# Mutating a minibinder against a Burkholderia pseudomallei tRNA methyltransferase

The binder covered a patch of helix, strand and loop on tRNA (cytidine(34)-2'-O)-methyltransferase from Burkholderia pseudomallei, where two tyrosines and several aliphatic side chains lay among charged residues.

Target sequence: MFNVVLVEPEIPPNTGNVIRLCANTGARLHLIEPLGFPLDDAKMRRAGLDYHEYAQMRVHRDWDAFVAAEAPDPARMFAFTTRGSGRFHDRAFEPGDWFVFGAETRGLAPALVDRFAPEQRVRLPMRPGNRSLNLSNTVAVVVFEAWRQAGFEGGA

Starting binder, 92 residues: RRRPTPLDREFFSIMSQLSVLRRQAGGNQAAAQRVQNEILNAFRDADRAAVRRIAERASRNPRYRPLADFARRTFERFLELLAEDAEERARQ

This is the structural model for those sequences.
């Protein structure tokens, strides 16, 4: 099982899609406040989420509260940023790893990226000059690559 | 997709009612949202102590008392539905 962290997500449909992705893949989901929307947003209800899909999610006041609550292994945390030196698919991922993604319009704040070792800062390859991918697409690509490396264990 | 269970219906009713109470609290909505999220986390974790701590903090800030009171009134019912849902899932 993998762990997905969205730092200050801004757009309700993107987070709704990530919630369903995590439920379907068995990944745990963590949101770091402030959020750009209330979690009771009607778009979340219309996404058809049930209680157990929603219950896979935790909301944390800030990064330090997240670290205190979850005690993630720093050596198994990966920050996804366009400034990452490594490509995500060149990394060996393992069950229990933490994948950290930034806000849709701002990405991860530099101060937060600085808390990750350089080898833990990774990117998705993209054509030069292109804008970033939609957040939910980025998360899906990363989770499925990590799950592929684990042989899609627990999947049918 | 399966039919909504009593747990599903109660949970989303709780979310809707918390949203109304959060808006009615007025003031700094980011702070009110944090209280709302603490309540939801406590319900997910079946954490009575967290509900009690939220209520104690809210006693010092009348703005959030309706949220804390709602949480206290609904928590045990939610736990009953959570346990019933777990039993039903185990039979399947």
């Amino acid at each position: 099982m993998f762990n997905v962290v969205l730092v200050e997500p801004e757009i309700p449909p993107n987070t709704g899609n990530v919630i369903r992705l995590c439920a379907n893949t068995g990944a745990r989901l963590h949101l770091i406040e402030p959020l750009g929307f209330p979690l009771d947003d009607a778009k979340m209800r219309r996404a058809g989420l049930d209680y157990h899909e929603y219950a896979q999610m935790r909301v944390h006041r800030d990064w330090d509260a997240f670290v205190a609550a979850e005690a993630p292994d720093p050596a198994r945390m990966f920050a996804f940023t366009t400034r990452g030196s490594g490509r995500f698919h060149d990394r060996a991922f393992e069950p229990g790893d933490w994948f950290v993604f930034g806000a849709e319009t701002r990405g991860l704040a530099p101060a937060l990226v600085d808390r990750f070792a350089p080898e833990q800062r990774v990117r998705l390859p993209m054509r030069p000059g292109n804008r970033s991918l939609n957040l939910s697409n980025t998360v899906a690509v990363v989770v499925f690559e990590a799950w592929r490396q684990a042989g899609f264990e627990g999947g049918a | 997709r399966r039919r909504p269970t009593p747990l599903d219906r109660e949970f989303f009713s709780i979310m809707s009612q918390l949203s109304v109470l959060r808006r009615q609290a007025g003031g700094n909505q980011a702070a009110a949202q944090r209280v709302q999220n603490e309540i939801l986390n406590a319900f997910r974790d079946a954490d009575r102590a967290a509900v009690r701590r939220i209520a104690e903090r809210a006693s010092r800030n009348p703005r959030y008392r309706p949220l804390a009171d709602f949480a206290r009134r609904t928590f045990e019912r939610f736990l009953e539905l959570l346990a019933e849902d777990a039993e039903e899932r185990a039979r399947q």

All structures and binding outcomes here were computed, and none was measured at the bench. Each mutant was made from, and compared with, the best design so far, called the template. Residues belong to the binder unless assigned to the target.

## 1. Met15 and Asn37

Arginine in place of Met15, with aspartate in place of Asn37, was predicted to weaken binding greatly. Met15, on helix 1, had rested against target Leu39, Asp40 and Tyr54, while Asn37, on helix 2, had hydrogen-bonded to target Glu33. The mutant could not be placed reliably. Charge in a largely hydrophobic patch, or an acid facing another acid, may have been responsible.

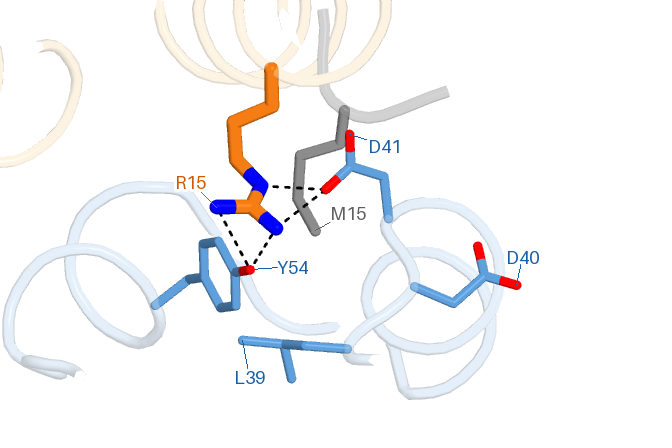
Arginine (orange) in place of Met15 (gray), with target Leu39, Asp40, Asp41 and Tyr54 (blue). The close-ups each come from a single predicted structure, whose polar contacts are dashed; the text goes by what most predictions agree on, which may be fewer bonds.

## 2. Gln33

Predicted binding with tryptophan in place of Gln33 appeared unchanged, and the template stayed. The helix 2 glutamine had only grazed the target, whereas the indole lay against target Leu39 and Val59. Ser19 and Arg22 lost their contacts with target Asp40, perhaps cancelling the gain.

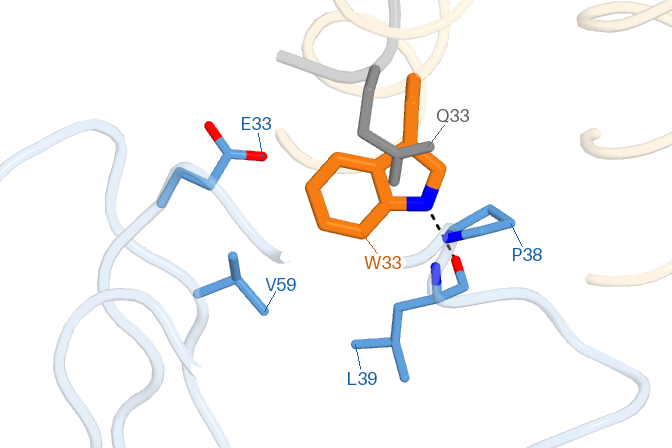
Tryptophan in place of Gln33, with target Glu33, Pro38, Leu39 and Val59.

## 3. Arg44

With isoleucine in place of Arg44, modelled binding improved, and this mutant became the template. The arginine, on helix 2, had touched target Ala55 but held its positive charge near target Arg58. Isoleucine packed against both. Relief of that repulsion probably outweighed the lost salt bridge between Arg22 and target Asp40.

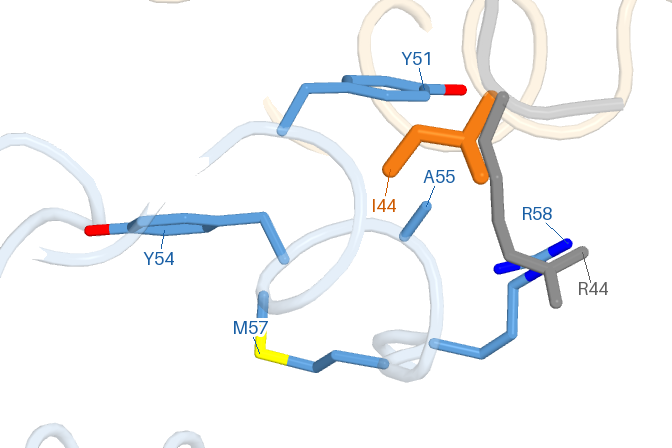
Isoleucine in place of Arg44, with target Ala55, Met57 and Arg58.

## 4. Phe11 and Arg89

Once tyrosine stood in place of both Phe11 and Arg89, the binder was expected to grip more loosely than the template. Tyr11, on helix 1, kept the contacts with target Tyr51 and Tyr54, but position 89, on helix 4, lost hold of target His52. Either that loss or the cost of burying a hydroxyl could explain the decline.

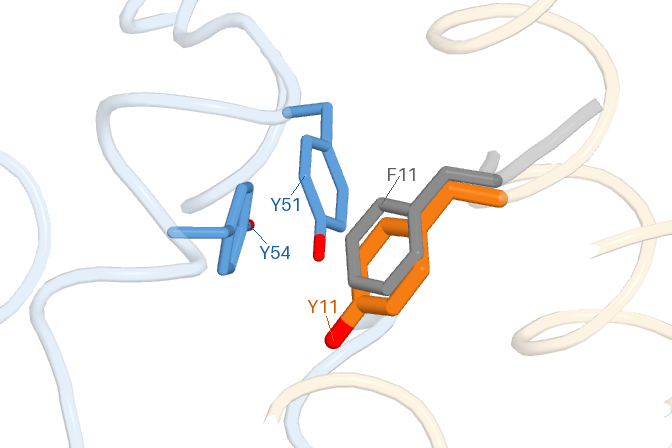
Tyrosine in place of Phe11, with target Tyr51 and Tyr54.

## 5. Leu40, Asn41 and Arg89

Alanine in place of Leu40, tryptophan in place of Asn41 and threonine in place of Arg89 were flagged for a predicted affinity loss. Position 40 remained marginal. Trp41 lay against target Met57 and Val59 but gave up the asparagine's hydrogen bond to that valine's backbone, and Thr89 made no lasting contact. The added bulk apparently did not compensate.

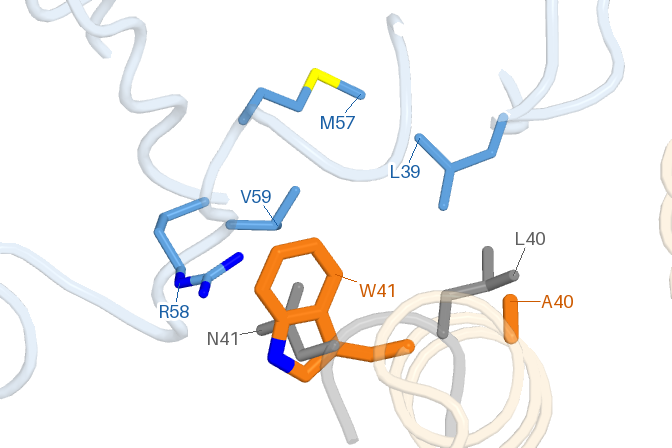
Tryptophan in place of Asn41 and alanine in place of Leu40, with target Leu39, Met57 and Val59.

## 6. Leu7, Glu38 and Asp45

Lysine in place of Leu7, glutamine in place of Glu38 and tryptophan in place of Asp45 were predicted to weaken binding severely. No dependable complex emerged. Glu38 had been peripheral, so the likelier costs were Leu7's hydrophobic contact with target Tyr51 and Asp45's salt bridge to target Arg58.

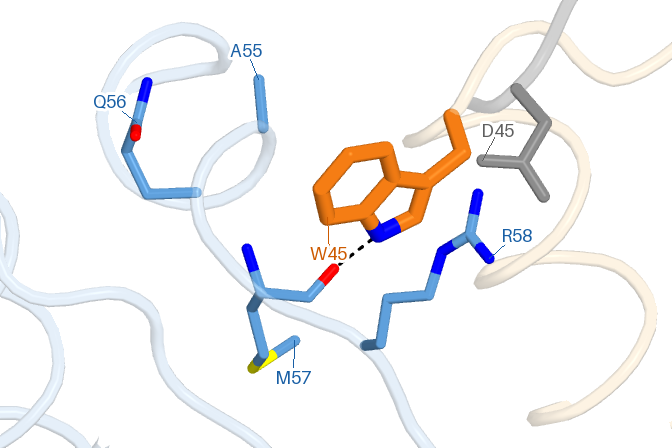
Tryptophan in place of Asp45, with target Ala55, Gln56, Met57 and Arg58.

## 7. Phe11, Met15 and Gln33

With leucine in place of Phe11, phenylalanine in place of Met15 and arginine in place of Gln33, computed binding was much reduced. Leu11 and Phe15 both still reached target Tyr54, but the binder shifted, and Phe12 left target Leu49 and Asp50. Arg33 lacked the hydrogen bond that Gln33 made to the backbone of target Phe37 in this template. Reshaping two neighboring hydrophobic residues may have unseated helix 1.

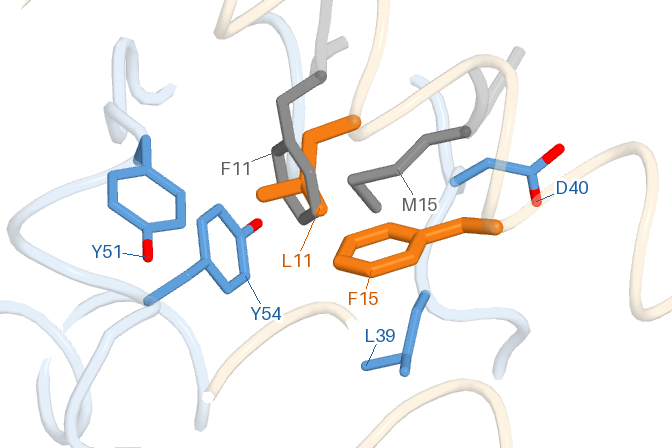
Phenylalanine in place of Met15 and leucine in place of Phe11, with target Leu39, Tyr51 and Tyr54.

## 8. Asn37, Glu38 and Asp85

With leucine in place of Asn37, isoleucine in place of Glu38 and tyrosine in place of Asp85, predicted binding deteriorated sharply. The binder's placement became uncertain. Asn37 and Asp85 had hydrogen-bonded to target Glu33 and His52 respectively, and more hydrophobic replacements plausibly suited these polar partners poorly.

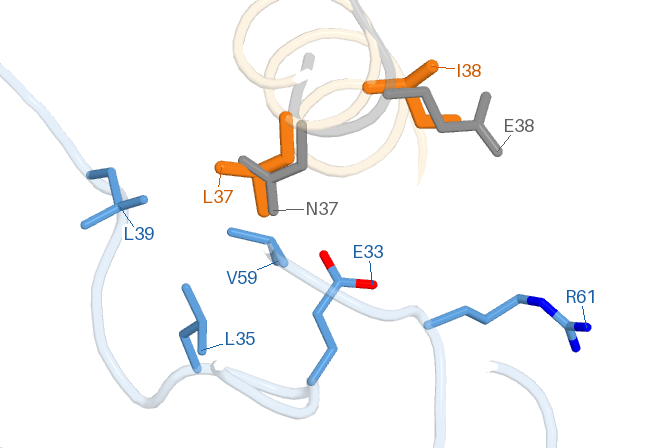
Leucine in place of Asn37 and isoleucine in place of Glu38, with target Glu33, Val59 and Arg61.

## 9. Gln33 and Ile44

Given arginine in place of Gln33 and leucine in place of Ile44, the binder was expected to grip more tightly, and both mutations entered the template. Arg33 only brushed target Glu33. Leu44 left target Ala55 but stayed against target Arg58, adding a backbone hydrogen bond to it, and Arg89 gained a hydrogen bond to target His52. These bonds may explain the gain, though neither mutation was tested alone.

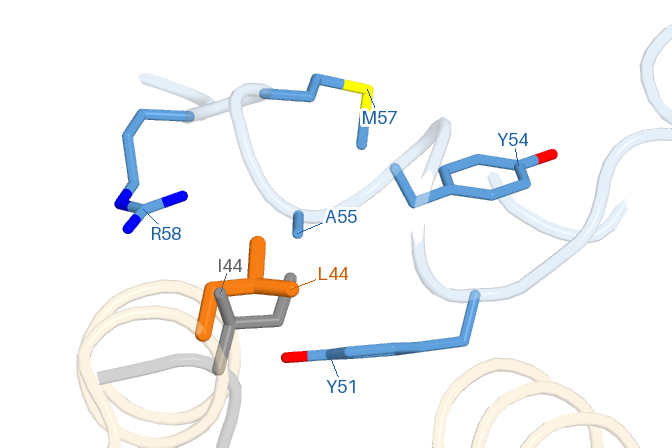
Leucine in place of Ile44, with target Ala55, Met57 and Arg58.

## 10. Phe12

Serine in place of Phe12 registered as roughly neutral for predicted affinity and was not kept. The helix 1 ring had covered target Arg45, Asp50 and Tyr54, whereas serine scarcely reached the first of these. A new salt bridge from Arg23 to target Asp40 may have offset the lost packing.

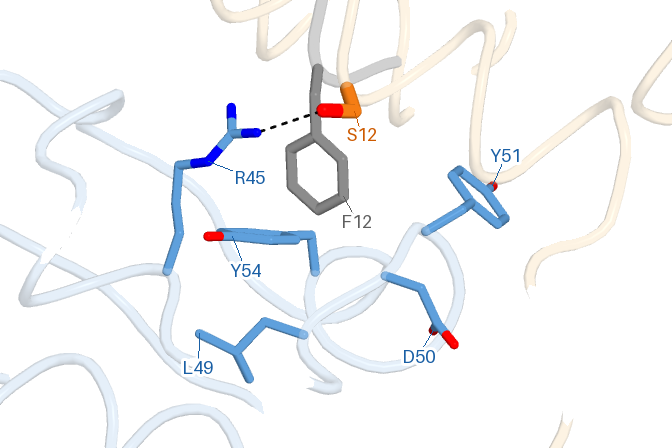
Serine in place of Phe12, with target Arg45, Asp50 and Tyr54.

## 11. Leu7 and Asn37

Isoleucine in place of Leu7, with lysine in place of Asn37, was predicted to weaken binding greatly. Ile7 still met target Tyr51, and Lys37 exchanged the hydrogen bond to target Glu33 for a salt bridge while touching target Leu39 and Val59. These seemingly favorable contacts did not explain the result.

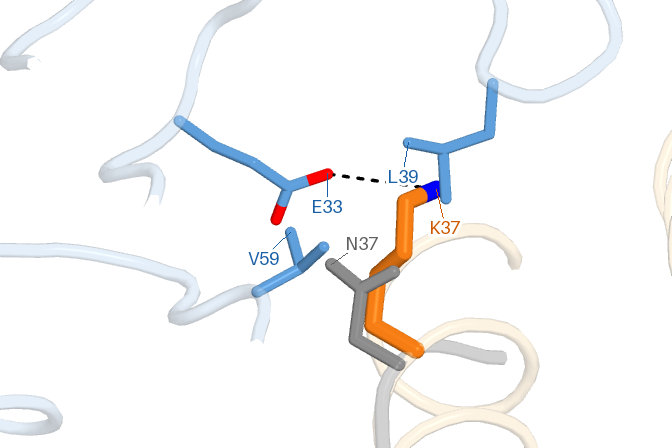
Lysine in place of Asn37, with target Glu33, Leu39 and Val59.

## 12. Leu7, Asp8 and Asn41

With histidine in place of Leu7, methionine in place of Asp8 and tyrosine in place of Asn41, modelled binding fell steeply. No trustworthy arrangement was found. Leu7 had leaned on target Tyr51, while Asp8 and Asn41 had hydrogen-bonded to the backbones of target Tyr51 and Val59. Such bonds need precise reach, which the larger replacements probably could not reproduce.

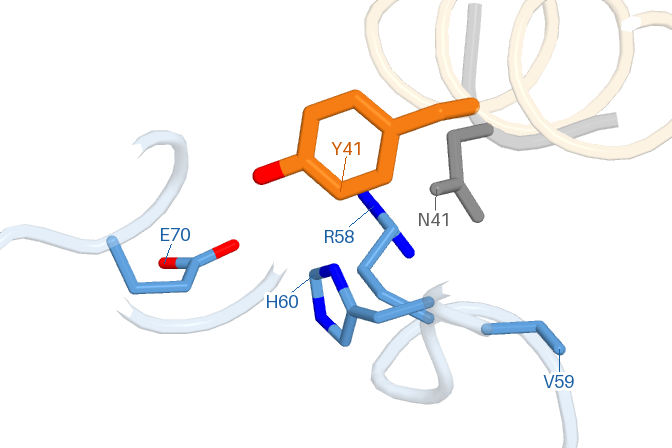
Tyrosine in place of Asn41, overlaid on the template's pose, with target Arg58, Val59 and His60.

## 13. Ser16, Leu44 and Phe78

Once it carried arginine in place of Ser16, isoleucine in place of Leu44 and tryptophan in place of Phe78, the binder was expected to hold more loosely. Arg16 found no stable partner, and Trp78, on helix 4, retained the contact with target Tyr51. Ile44 regained target Ala55 but lost the backbone hydrogen bond to target Arg58. This suggested a preference for leucine without isolating it.

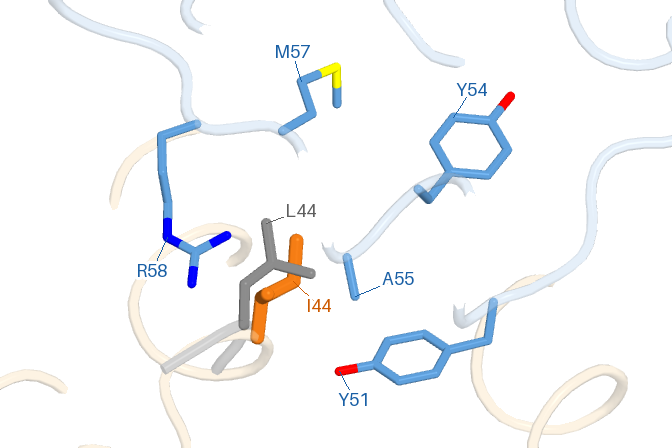
Isoleucine in place of Leu44, with target Ala55, Met57 and Arg58.

## 14. Gln24

Arginine in place of Gln24 was marked as making little difference to computed affinity, so the template stood. Neither side chain engaged the target consistently from this helix 1 position, which probably explained why the added charge was tolerated.

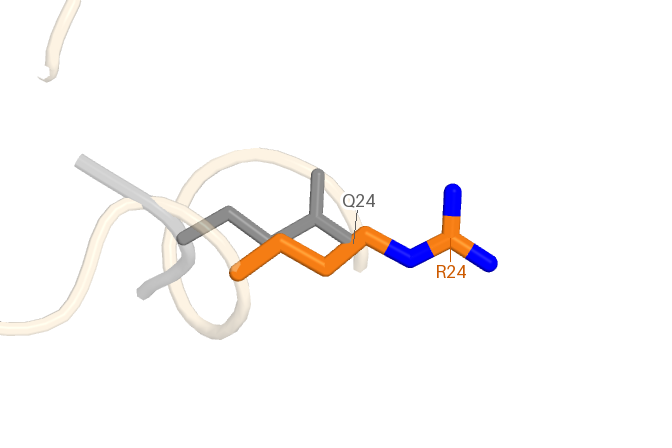
Arginine in place of Gln24, with no target residue near enough to draw.

## 15. Phe11, Ala30 and Asp85

Asparagine in place of both Phe11 and Asp85, with glutamate in place of Ala30, was predicted to weaken binding drastically. The complex could not be modelled with confidence. Ala30 had lacked a regular partner, so suspicion fell on removing the ring beside target Tyr51 and Tyr54, or on neutralizing the acid bonded to target His52.

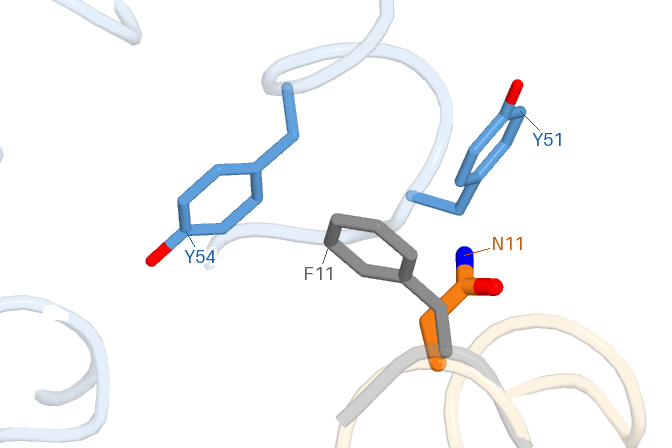
Asparagine in place of Phe11, overlaid on the template's pose, with target Tyr51 and Tyr54.

## 16. Ala30, Arg33 and Arg89

With glutamate in place of Ala30, histidine in place of Arg33 and lysine in place of Arg89, predicted binding improved, and all three were kept. Glu30 reached target Arg61, although it also approached the like charge of target Asp62. His33 packed against and hydrogen-bonded to target Glu33, which arginine had only skimmed. Lys89 kept the hydrogen bond to target His52 but lost the packing. Fuller engagement of helix 2 was a plausible, unisolated cause.

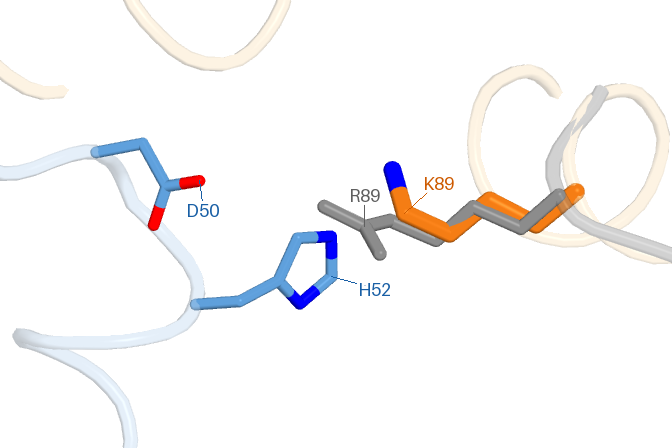
Lysine in place of Arg89, with target Asp50 and His52.

## The resulting design

Mutant 16 was the best overall, with a confidently modelled interface and far better predicted binding than the start. It differed from the starting binder in carrying Glu30, His33, Leu44 and Lys89.

Final sequence: RRRPTPLDREFFSIMSQLSVLRRQAGGNQEAAHRVQNEILNAFLDADRAAVRRIAERASRNPRYRPLADFARRTFERFLELLAEDAEEKARQ

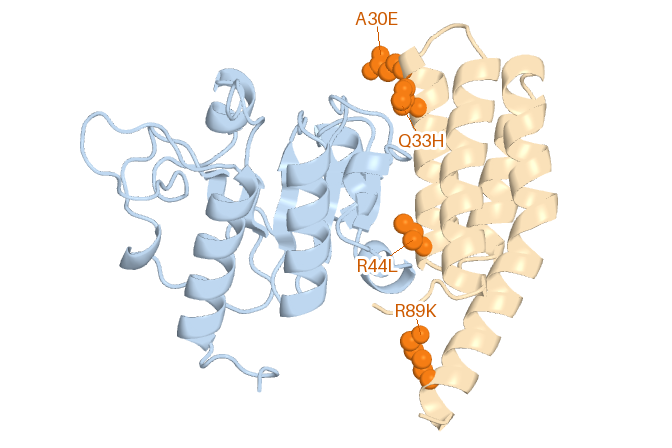
The final complex, with the target pale blue, the binder pale orange and side chains that differ from the start as orange spheres.

## What the target wanted

The predictions favored hydrophobic cover for target Tyr51 and Tyr54, supplied by Leu7, Phe11, Met15, Phe78 and Leu82. Around it they favored short polar side chains: Asp8 and Asn41 for the target backbone, Asn37 for target Glu33, Asp45 for target Arg58 and Asp85 for target His52. Glu30 and His33 extended this rim, while positions 12 and 24 each tolerated a substitution.

The clearest preference was for an aliphatic side chain at position 44, avoiding positive charge beside target Arg58. The predictions also disfavored every mutant that replaced Leu7, Phe11, Met15, Asn37 or Asp85, or put an aromatic ring at position 41, although those mutations always came with others and their individual costs remained unknown.